# Designing a nanobody against an AfsA-related hotdog domain

The most distinctive feature of this site is a tyrosine at the end of a target helix, its aromatic ring offered to the binder. Just after it comes a glycine, with no side chain at all, so a broad ring sits beside a bare stretch of backbone. The target is the AfsA-related hotdog domain-containing protein from *Streptomyces buecherae*, and the binder is a nanobody. Structures and binding outcomes alike were computed here; none was measured.

Target sequence: MVVSEPAEAAPYGRFVTQLLASTYHRVFAAEGGDHLSGMLLLEAMRQTALLAAGRTYGLTPSRATMATSRVLFRARAEPGLPLTCTAVPGPLGRDAPQRPSVPVTVTLTQYGRRVAEATSTVLQDF

Starting nanobody sequence: DVQLQASGGGSVQAGGSLRLSCVASQNIVGINIVGWYRQVPGSQRERVALIIRDSTFYAGSVEGRFTISRDNAKNSIYLQMNNLKPEDSAVYYCRAGRYYDYWGQGTQVTVSS

Residues are numbered sequentially along each chain, so the nanobody numbers follow no antibody scheme.

The tyrosine is target Y57 and the glycine is G58. In the starting model, binder N32 and I33 in CDR1 met this pair, while I52 and R53 in CDR2 also packed against Y57. Further along, binder F57 in CDR2 lay over a patch made of target L92, R94, Q98, R99 and P100. CDR3 reached target G54, T60 and P61. Framework residues R47 and E63 added contacts to target Q98, and R47 also touched F126.

Each trial below altered the baseline, meaning the best design so far by prediction.

## Trial 1: I52P

Binder I52 sits in CDR2, where its nonpolar side chain packed against target Y57, L92 and P100. The change put proline there. It was predicted to impair binding, so the baseline kept isoleucine. The model gave no dependable placement for P52. One likely reason is size: proline is also nonpolar, but it is smaller than isoleucine and offers less surface to share among three target residues.

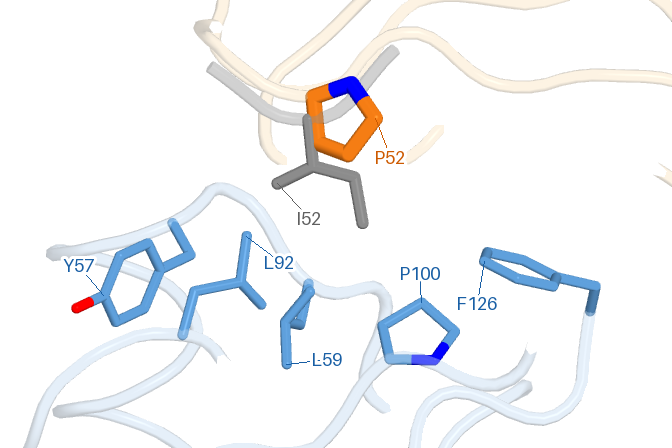
Close-up of I52P, with the variant laid onto the earlier design's pose; the old side chain is gray, the new one orange, and target residues Y57, L59, L92, P100 and F126 are blue. Throughout, dashed lines are the polar contacts of just the one model drawn; some don't hold up in repeat predictions, and the text doesn't count them.

## Trial 2: I33S + R95K

Two changes came together. Binder I33, in CDR1, packed on target G58; binder R95, at the start of CDR3, hydrogen-bonded to target T60. The pair was predicted to improve binding, and both changes entered the baseline. S33 still packed on G58 and now hydrogen-bonded to its backbone as well, while K95 kept the bond to T60. A small polar side chain plausibly suits the exposed glycine backbone, but the trial cannot divide the credit between the two changes.

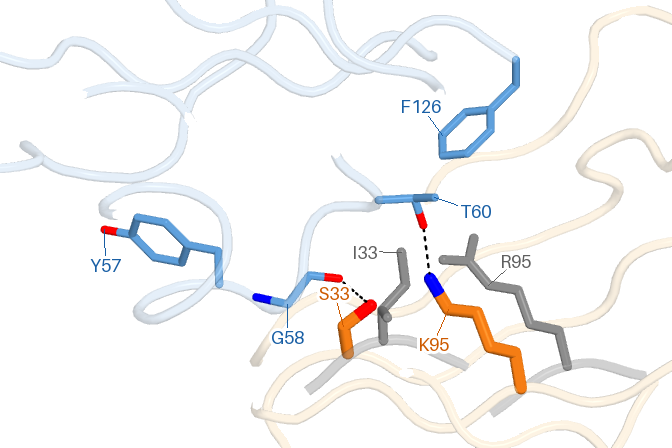
Close-up of I33S and R95K beside target residues Y57, G58, T60 and F126.

## Trial 3: F57P

Binder F57, in CDR2, had the widest set of contacts in the interface: target L92, R94, Q98, R99 and P100. Here proline replaced it. Binding was predicted to be impaired, and phenylalanine stayed. The model also moved the binder to a different pose, in which P57 packed on target L81. Proline has no aromatic ring and much less surface, which may be why the original patch no longer held the binder.

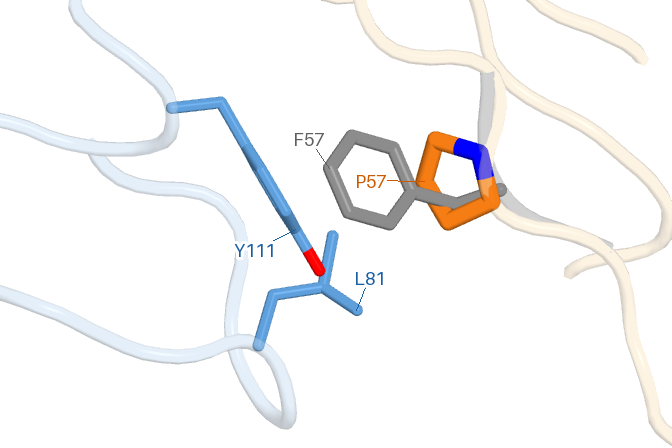
Close-up of F57P, with the old binder laid onto the new pose, near target residues L81 and Y111.

## Trial 4: S33Y

Binder S33 now packed on target G58 and hydrogen-bonded to its backbone. The change swapped this small side chain for a large aromatic one. The prediction was a severe impairment of binding, so serine remained in the baseline. No reliable position emerged for Y33. Its bulk is the probable problem, since serine filled the same place with far fewer atoms.

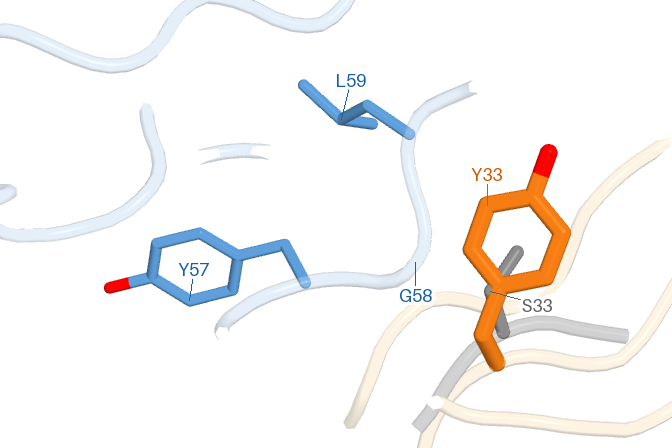
Close-up of S33Y beside target residues Y57, G58 and L59.

## Trial 5: S33R

The same CDR1 position, with the same serine contacts to target G58, next received arginine, which is long and positively charged. This too was predicted to impair binding greatly, and the baseline did not move. R33 had no trustworthy placement in the model. Arginine and tyrosine differ in charge and aromaticity but are both large, so size is the simplest explanation that covers both.

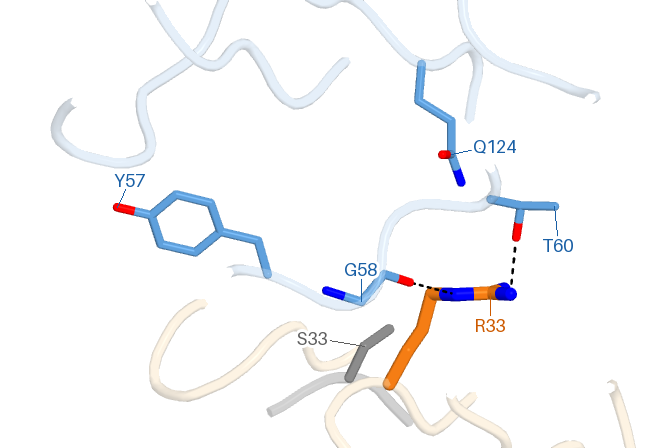
Close-up of S33R beside target residues Y57, G58, T60 and Q124.

## Trial 6: N32P

Next door in CDR1, binder N32 hydrogen-bonded to the backbone of target T56 and packed on the Y57 ring. Proline cannot replace that side-chain bond. Even so, the change was predicted to improve binding, and P32 joined the baseline. The contact with Y57 survived; the bond to T56 did not. Perhaps a nonpolar side chain is simply a better neighbor for the tyrosine ring than a polar one, though a count of contacts would not have suggested it.

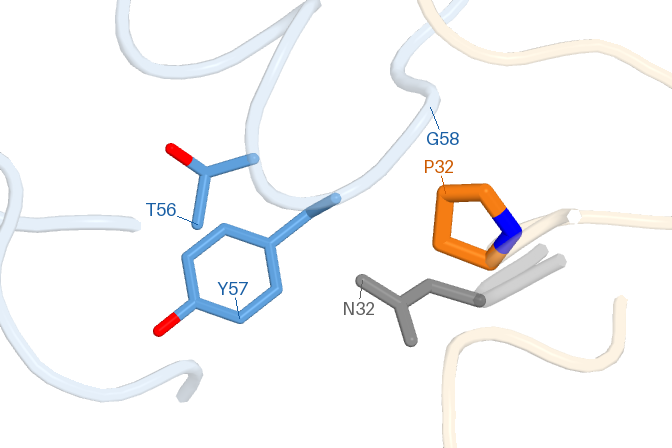
Close-up of N32P beside target residues T56, Y57 and G58.

## Trial 7: S33Y

With P32 now in the baseline, tyrosine was tried at position 33 in this new setting. The serine it replaced still packed on target G58 and bonded to its backbone. Binding was predicted to be far weaker, and S33 was retained. This time Y33 did pack on G58, but the hydrogen bond was gone. Elsewhere, binder L50 gained a contact with target F126, while binder R47 came close to target R63, placing two positive charges near each other. Bulk at position 33 remains the likeliest cause.

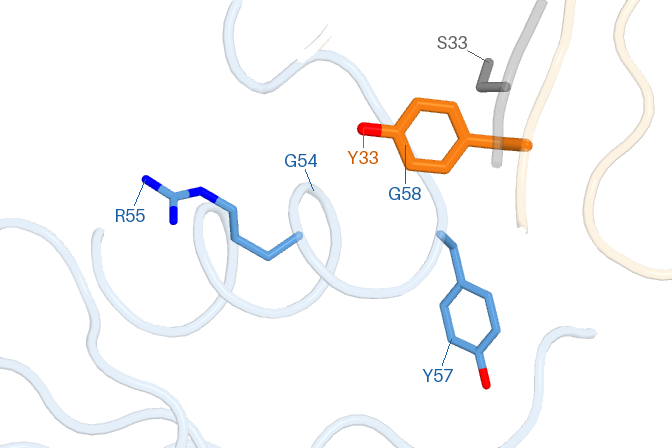
Close-up of S33Y beside target residues G54, R55, Y57 and G58.

## Trial 8: A59P + G97H

Binder A59, at the end of CDR2, packed on target F126. Binder G97, in CDR3, made only slight contact with target G58. The two changes together were predicted to impair binding, and neither was kept. P59 held on to F126, and H97 gained both packing on G58 and a hydrogen bond to the backbone of L59. Yet binder F57 lost its contact with target Q98, and the backbone of binder Y58 lost its hydrogen bond to the same residue. Those losses may outweigh the gains, but which change caused them is unknown.

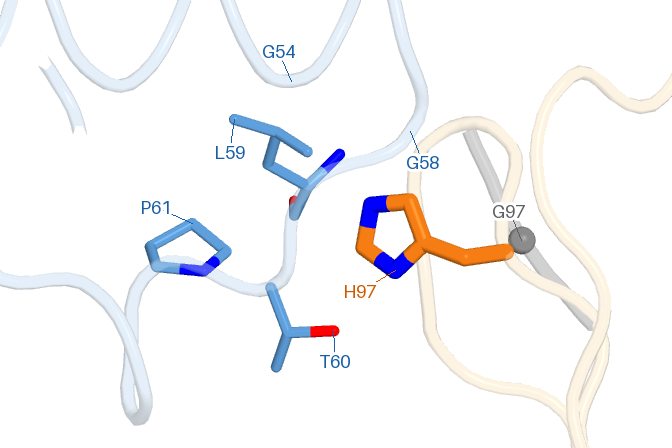
Close-up of G97H beside target residues G54, G58, L59, T60 and P61.

## Trial 9: G97S

This trial changed position 97 alone, from glycine, with its slight contact to target G58, to serine. It was predicted to improve binding, and S97 entered the baseline. The new side chain packed on G58, while binder S33 lost its hydrogen bond to that residue's backbone. Serine is small enough to add contact here without much bulk, which may explain the gain.

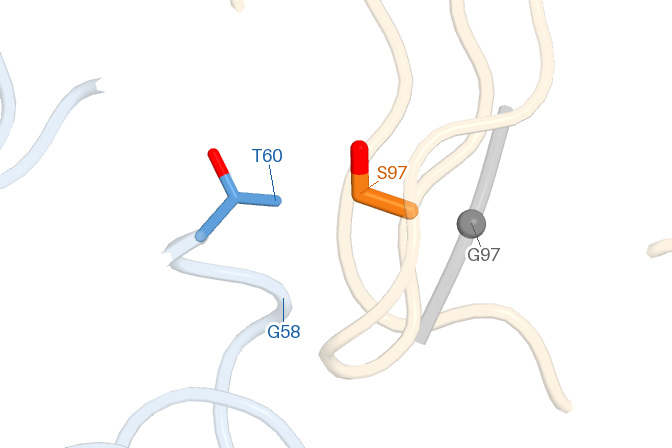
Close-up of G97S beside target residues G58 and T60.

## Trial 10: Y58A

Binder Y58, in CDR2, was joined to target Q98 by a hydrogen bond from its own backbone. Alanine removes the ring but can keep such a bond. Binding was predicted to suffer badly, so tyrosine stayed. The backbone bond was indeed still present, so the contacts do not explain the result. The loss presumably comes from the missing large aromatic side chain.

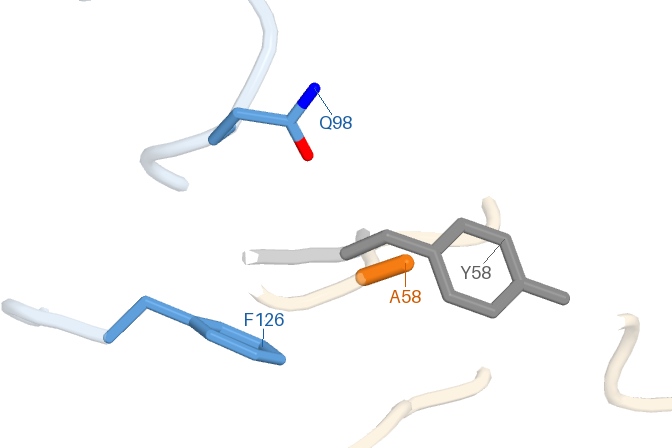
Close-up of Y58A beside target residues Q98 and F126.

## Trial 11: P32N

This change put asparagine back at position 32, where P32 packed on target T56 and Y57. The prediction was a large impairment, and proline kept its place. N32 recovered its hydrogen bond to the T56 backbone and still packed on Y57. As in trial 6, the extra bond did not go with better predicted binding, which fits the idea that a nonpolar side chain is preferred beside the ring.

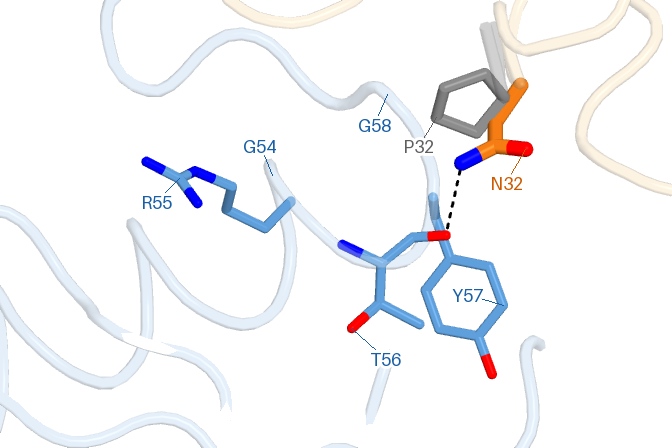
Close-up of P32N beside target residues G54, R55, T56, Y57 and G58.

## Trial 12: F57R + S97G

One change replaced F57, still spread across target L92, R94, Q98, R99 and P100. The other took S97, which packed on target G58, back to glycine. Together they were predicted to impair binding severely, and the baseline was unchanged. Neither new residue could be placed with any assurance. An arginine facing target R94 and R99 would bring like charges together, a plausible part of the trouble, but the two changes were not separated.

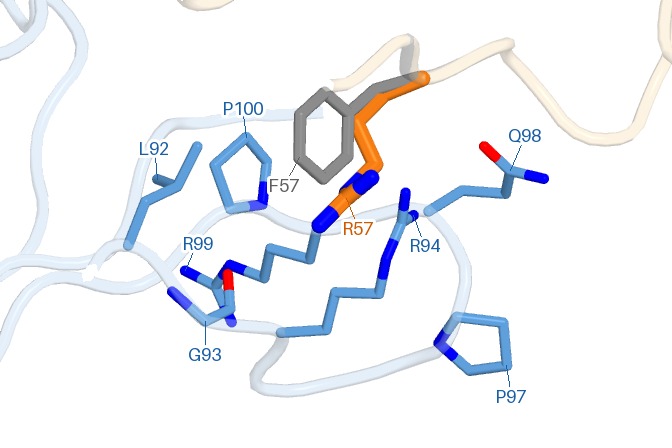
Close-up of F57R, with the variant laid onto the earlier design's pose, near target residues L92, G93, R94, P97, Q98, R99 and P100.

## Trial 13: R53L + Y100K

Binder R53, in CDR2, packed on target Y57; binder Y100, in CDR3, lightly touched target T60. With both changed, binding was predicted to be impaired, and both original residues stayed. L53 still packed on Y57, and binder E63 gained packing on target Q98. K100, however, had no lasting contact with the target. Losing the tyrosine's aromatic surface may have mattered, although this pair alone cannot show it.

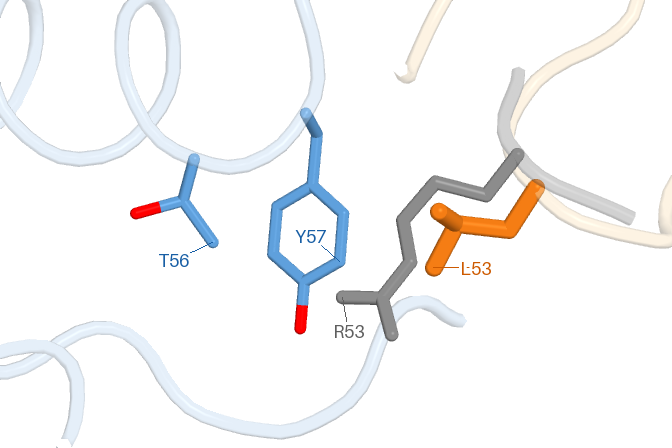
Close-up of R53L beside target residues T56 and Y57.

## Trial 14: S55Y

Binder S55, in CDR2, came only marginally into contact with target L92 and R94. Tyrosine offered a much larger surface at the same point. It was predicted to impair binding strongly, and serine was retained. The model could not settle where Y55 belonged. A bulky ring probably has too little room here, close to the patch already covered by F57.

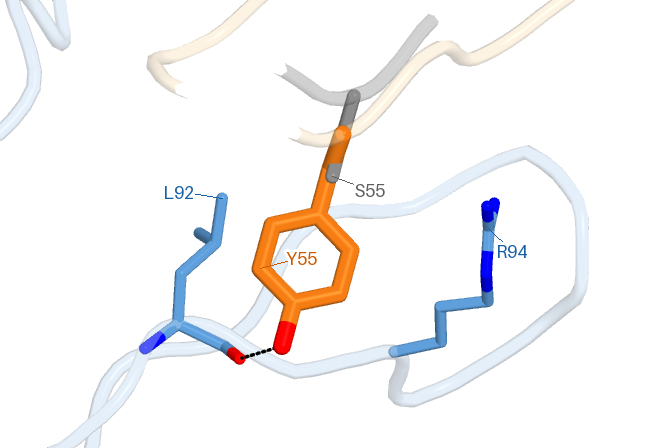
Close-up of S55Y beside target residues L92 and R94.

## Trial 15: R53L

Here the leucine change at position 53 stood alone, replacing an arginine that packed on target Y57. Predicted binding was essentially unchanged, so the baseline kept R53. L53 packed on the same tyrosine, and binder D101 gained a hydrogen bond to target T60. Both side chains are long enough to cover part of the ring, which may be why they were interchangeable. The result also makes Y100K the likelier source of the loss in trial 13.

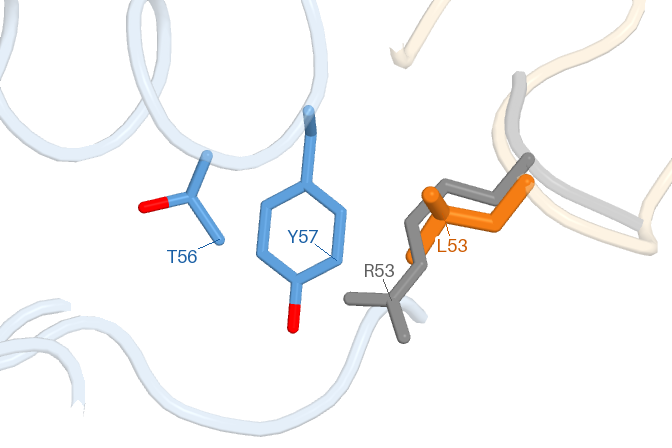
Close-up of R53L beside target residues T56 and Y57.

## Trial 16: S33Y + F57Y

Two tyrosines were introduced, one for S33, which packed on target G58, and one for F57 on its five-residue patch. The combination was predicted to impair binding greatly, and neither was adopted. Neither tyrosine had a credible position in the model. Since S33Y had the same predicted effect by itself in two earlier baselines, its bulk could account for this result; what F57Y would do alone remains unknown.

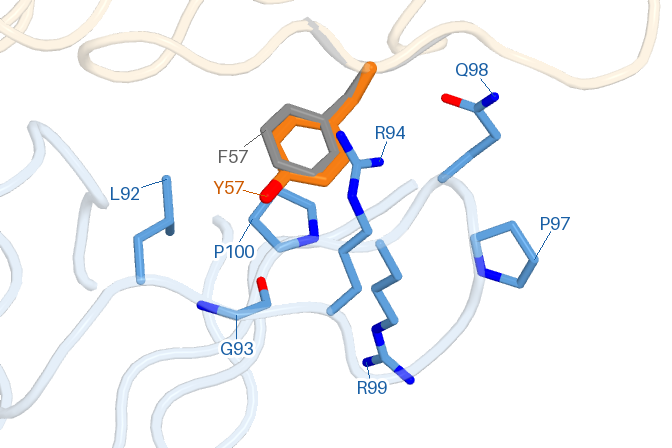
Close-up of F57Y, with the variant laid onto the earlier design's pose, near target residues L92, G93, R94, P97, Q98, R99 and P100.

## Trial 17: Y58F + Y99G

Binder Y58 held target Q98 through its backbone. Binder Y99, in CDR3, packed on target L50, L51, G54, R55 and P61, and shared a backbone-to-backbone hydrogen bond with G54. The two changes were predicted to improve binding, and both joined the baseline. F58 and G99 each kept their backbone bonds, though the packing by Y99 vanished. Binder S97 gained a bond to the G58 backbone, and D101 one to T60. These new polar contacts may compensate for the lost packing, but neither change can claim the gain.

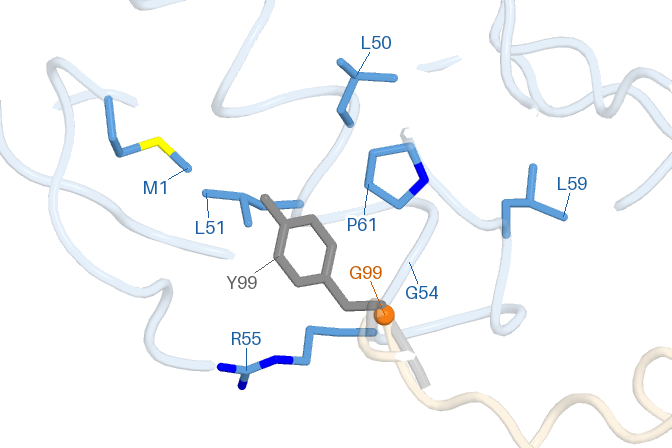
Close-up of Y99G beside target residues M1, L50, L51, G54, R55, L59 and P61.

## Trial 18: F57M

Methionine, nonpolar and flexible but not aromatic, took the place of F57 over target L92, R94, Q98, R99 and P100. Binding was predicted to be impaired, and phenylalanine stayed. M57 touched only R94 and P100. Binder Y37 gained a hydrogen bond to target R63 and packing on F126, and D101 formed a salt bridge with R63, yet the prediction still fell. The aromatic ring appears to matter here, beyond being nonpolar.

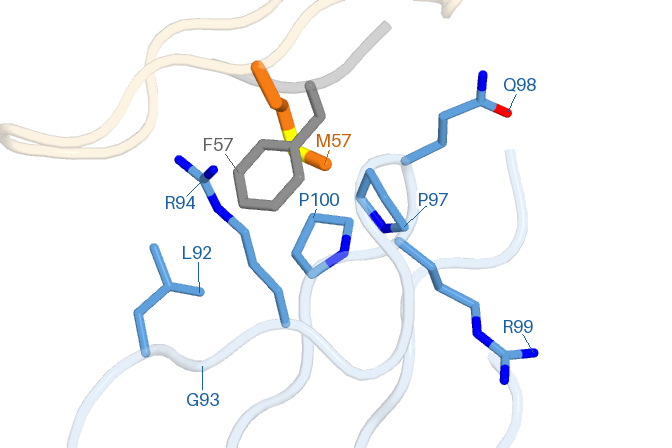
Close-up of F57M beside target residues L92, G93, R94, P97, Q98, R99 and P100.

## Trial 19: P32N

Asparagine was tested once more at position 32, now with F58 and G99 in the baseline. P32 packed on target T56 and Y57. The change was predicted to impair binding by a wide margin, and P32 was kept. N32 packed on the same two residues and hydrogen-bonded to the backbones of R55 and T56. S33 regained its bond to the G58 backbone, while D101 lost its bond to T60. The preference for a nonpolar residue beside Y57 thus held in both baselines.

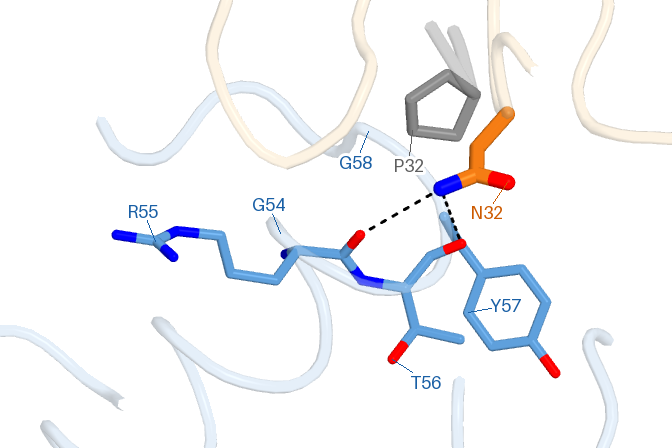
Close-up of P32N beside target residues G54, R55, T56, Y57 and G58.

## The final design

The best design overall was the baseline set in trial 17. It differs from the start by N32P, I33S, Y58F, R95K, G97S and Y99G, and was predicted to bind far better.

Final nanobody sequence: DVQLQASGGGSVQAGGSLRLSCVASQNIVGIPSVGWYRQVPGSQRERVALIIRDSTFFAGSVEGRFTISRDNAKNSIYLQMNNLKPEDSAVYYCKASRGYDYWGQGTQVTVSS

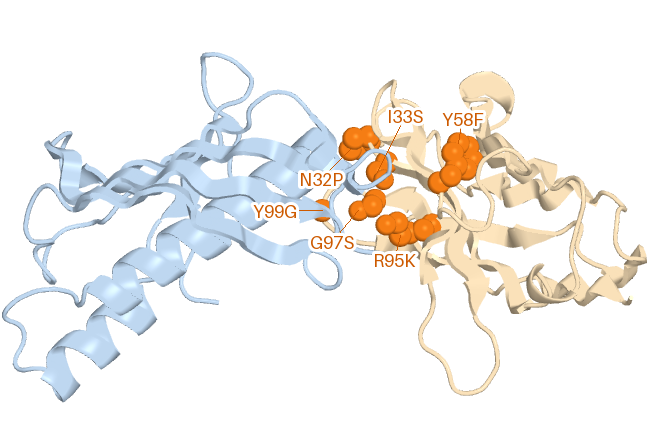
The whole final complex, with the target pale blue, the binder pale orange, and the side chains that differ from the start shown as orange spheres.

## What this target wants from a binder

The predictions favor a nonpolar anchor beside target Y57. P32 was preferred to asparagine in every comparison, even though asparagine made more hydrogen bonds. I52 supports the same ring, and proline was a poor substitute for it. Position 53 is more forgiving: arginine and leucine were predicted to perform alike.

Around target G58, they favor small side chains. Serine at 33 was preferred to tyrosine and arginine, although its advantage over isoleucine was seen only alongside R95K. Serine at 97 was preferred to glycine when tested alone. Histidine there was tried only with A59P, so its own effect is uncertain.

Over L92, R94, Q98, R99 and P100, phenylalanine at 57 is the residue to protect. Proline and methionine were each predicted to be worse; arginine and tyrosine were tested only in combinations. Nearby, S55 is best left small. Position 58 seems to need an aromatic side chain as well as its backbone bond: alanine kept the bond but lost much of the predicted binding, while phenylalanine was accepted in a favorable pair.

In CDR3, glycine at 99 is compatible with strong predicted binding, but its separate contribution is unknown. Y100 is probably worth keeping. Above all, the predictions advise against bulk beside G58, against giving up the aromatic ring at 57, and against judging a change by its number of contacts alone.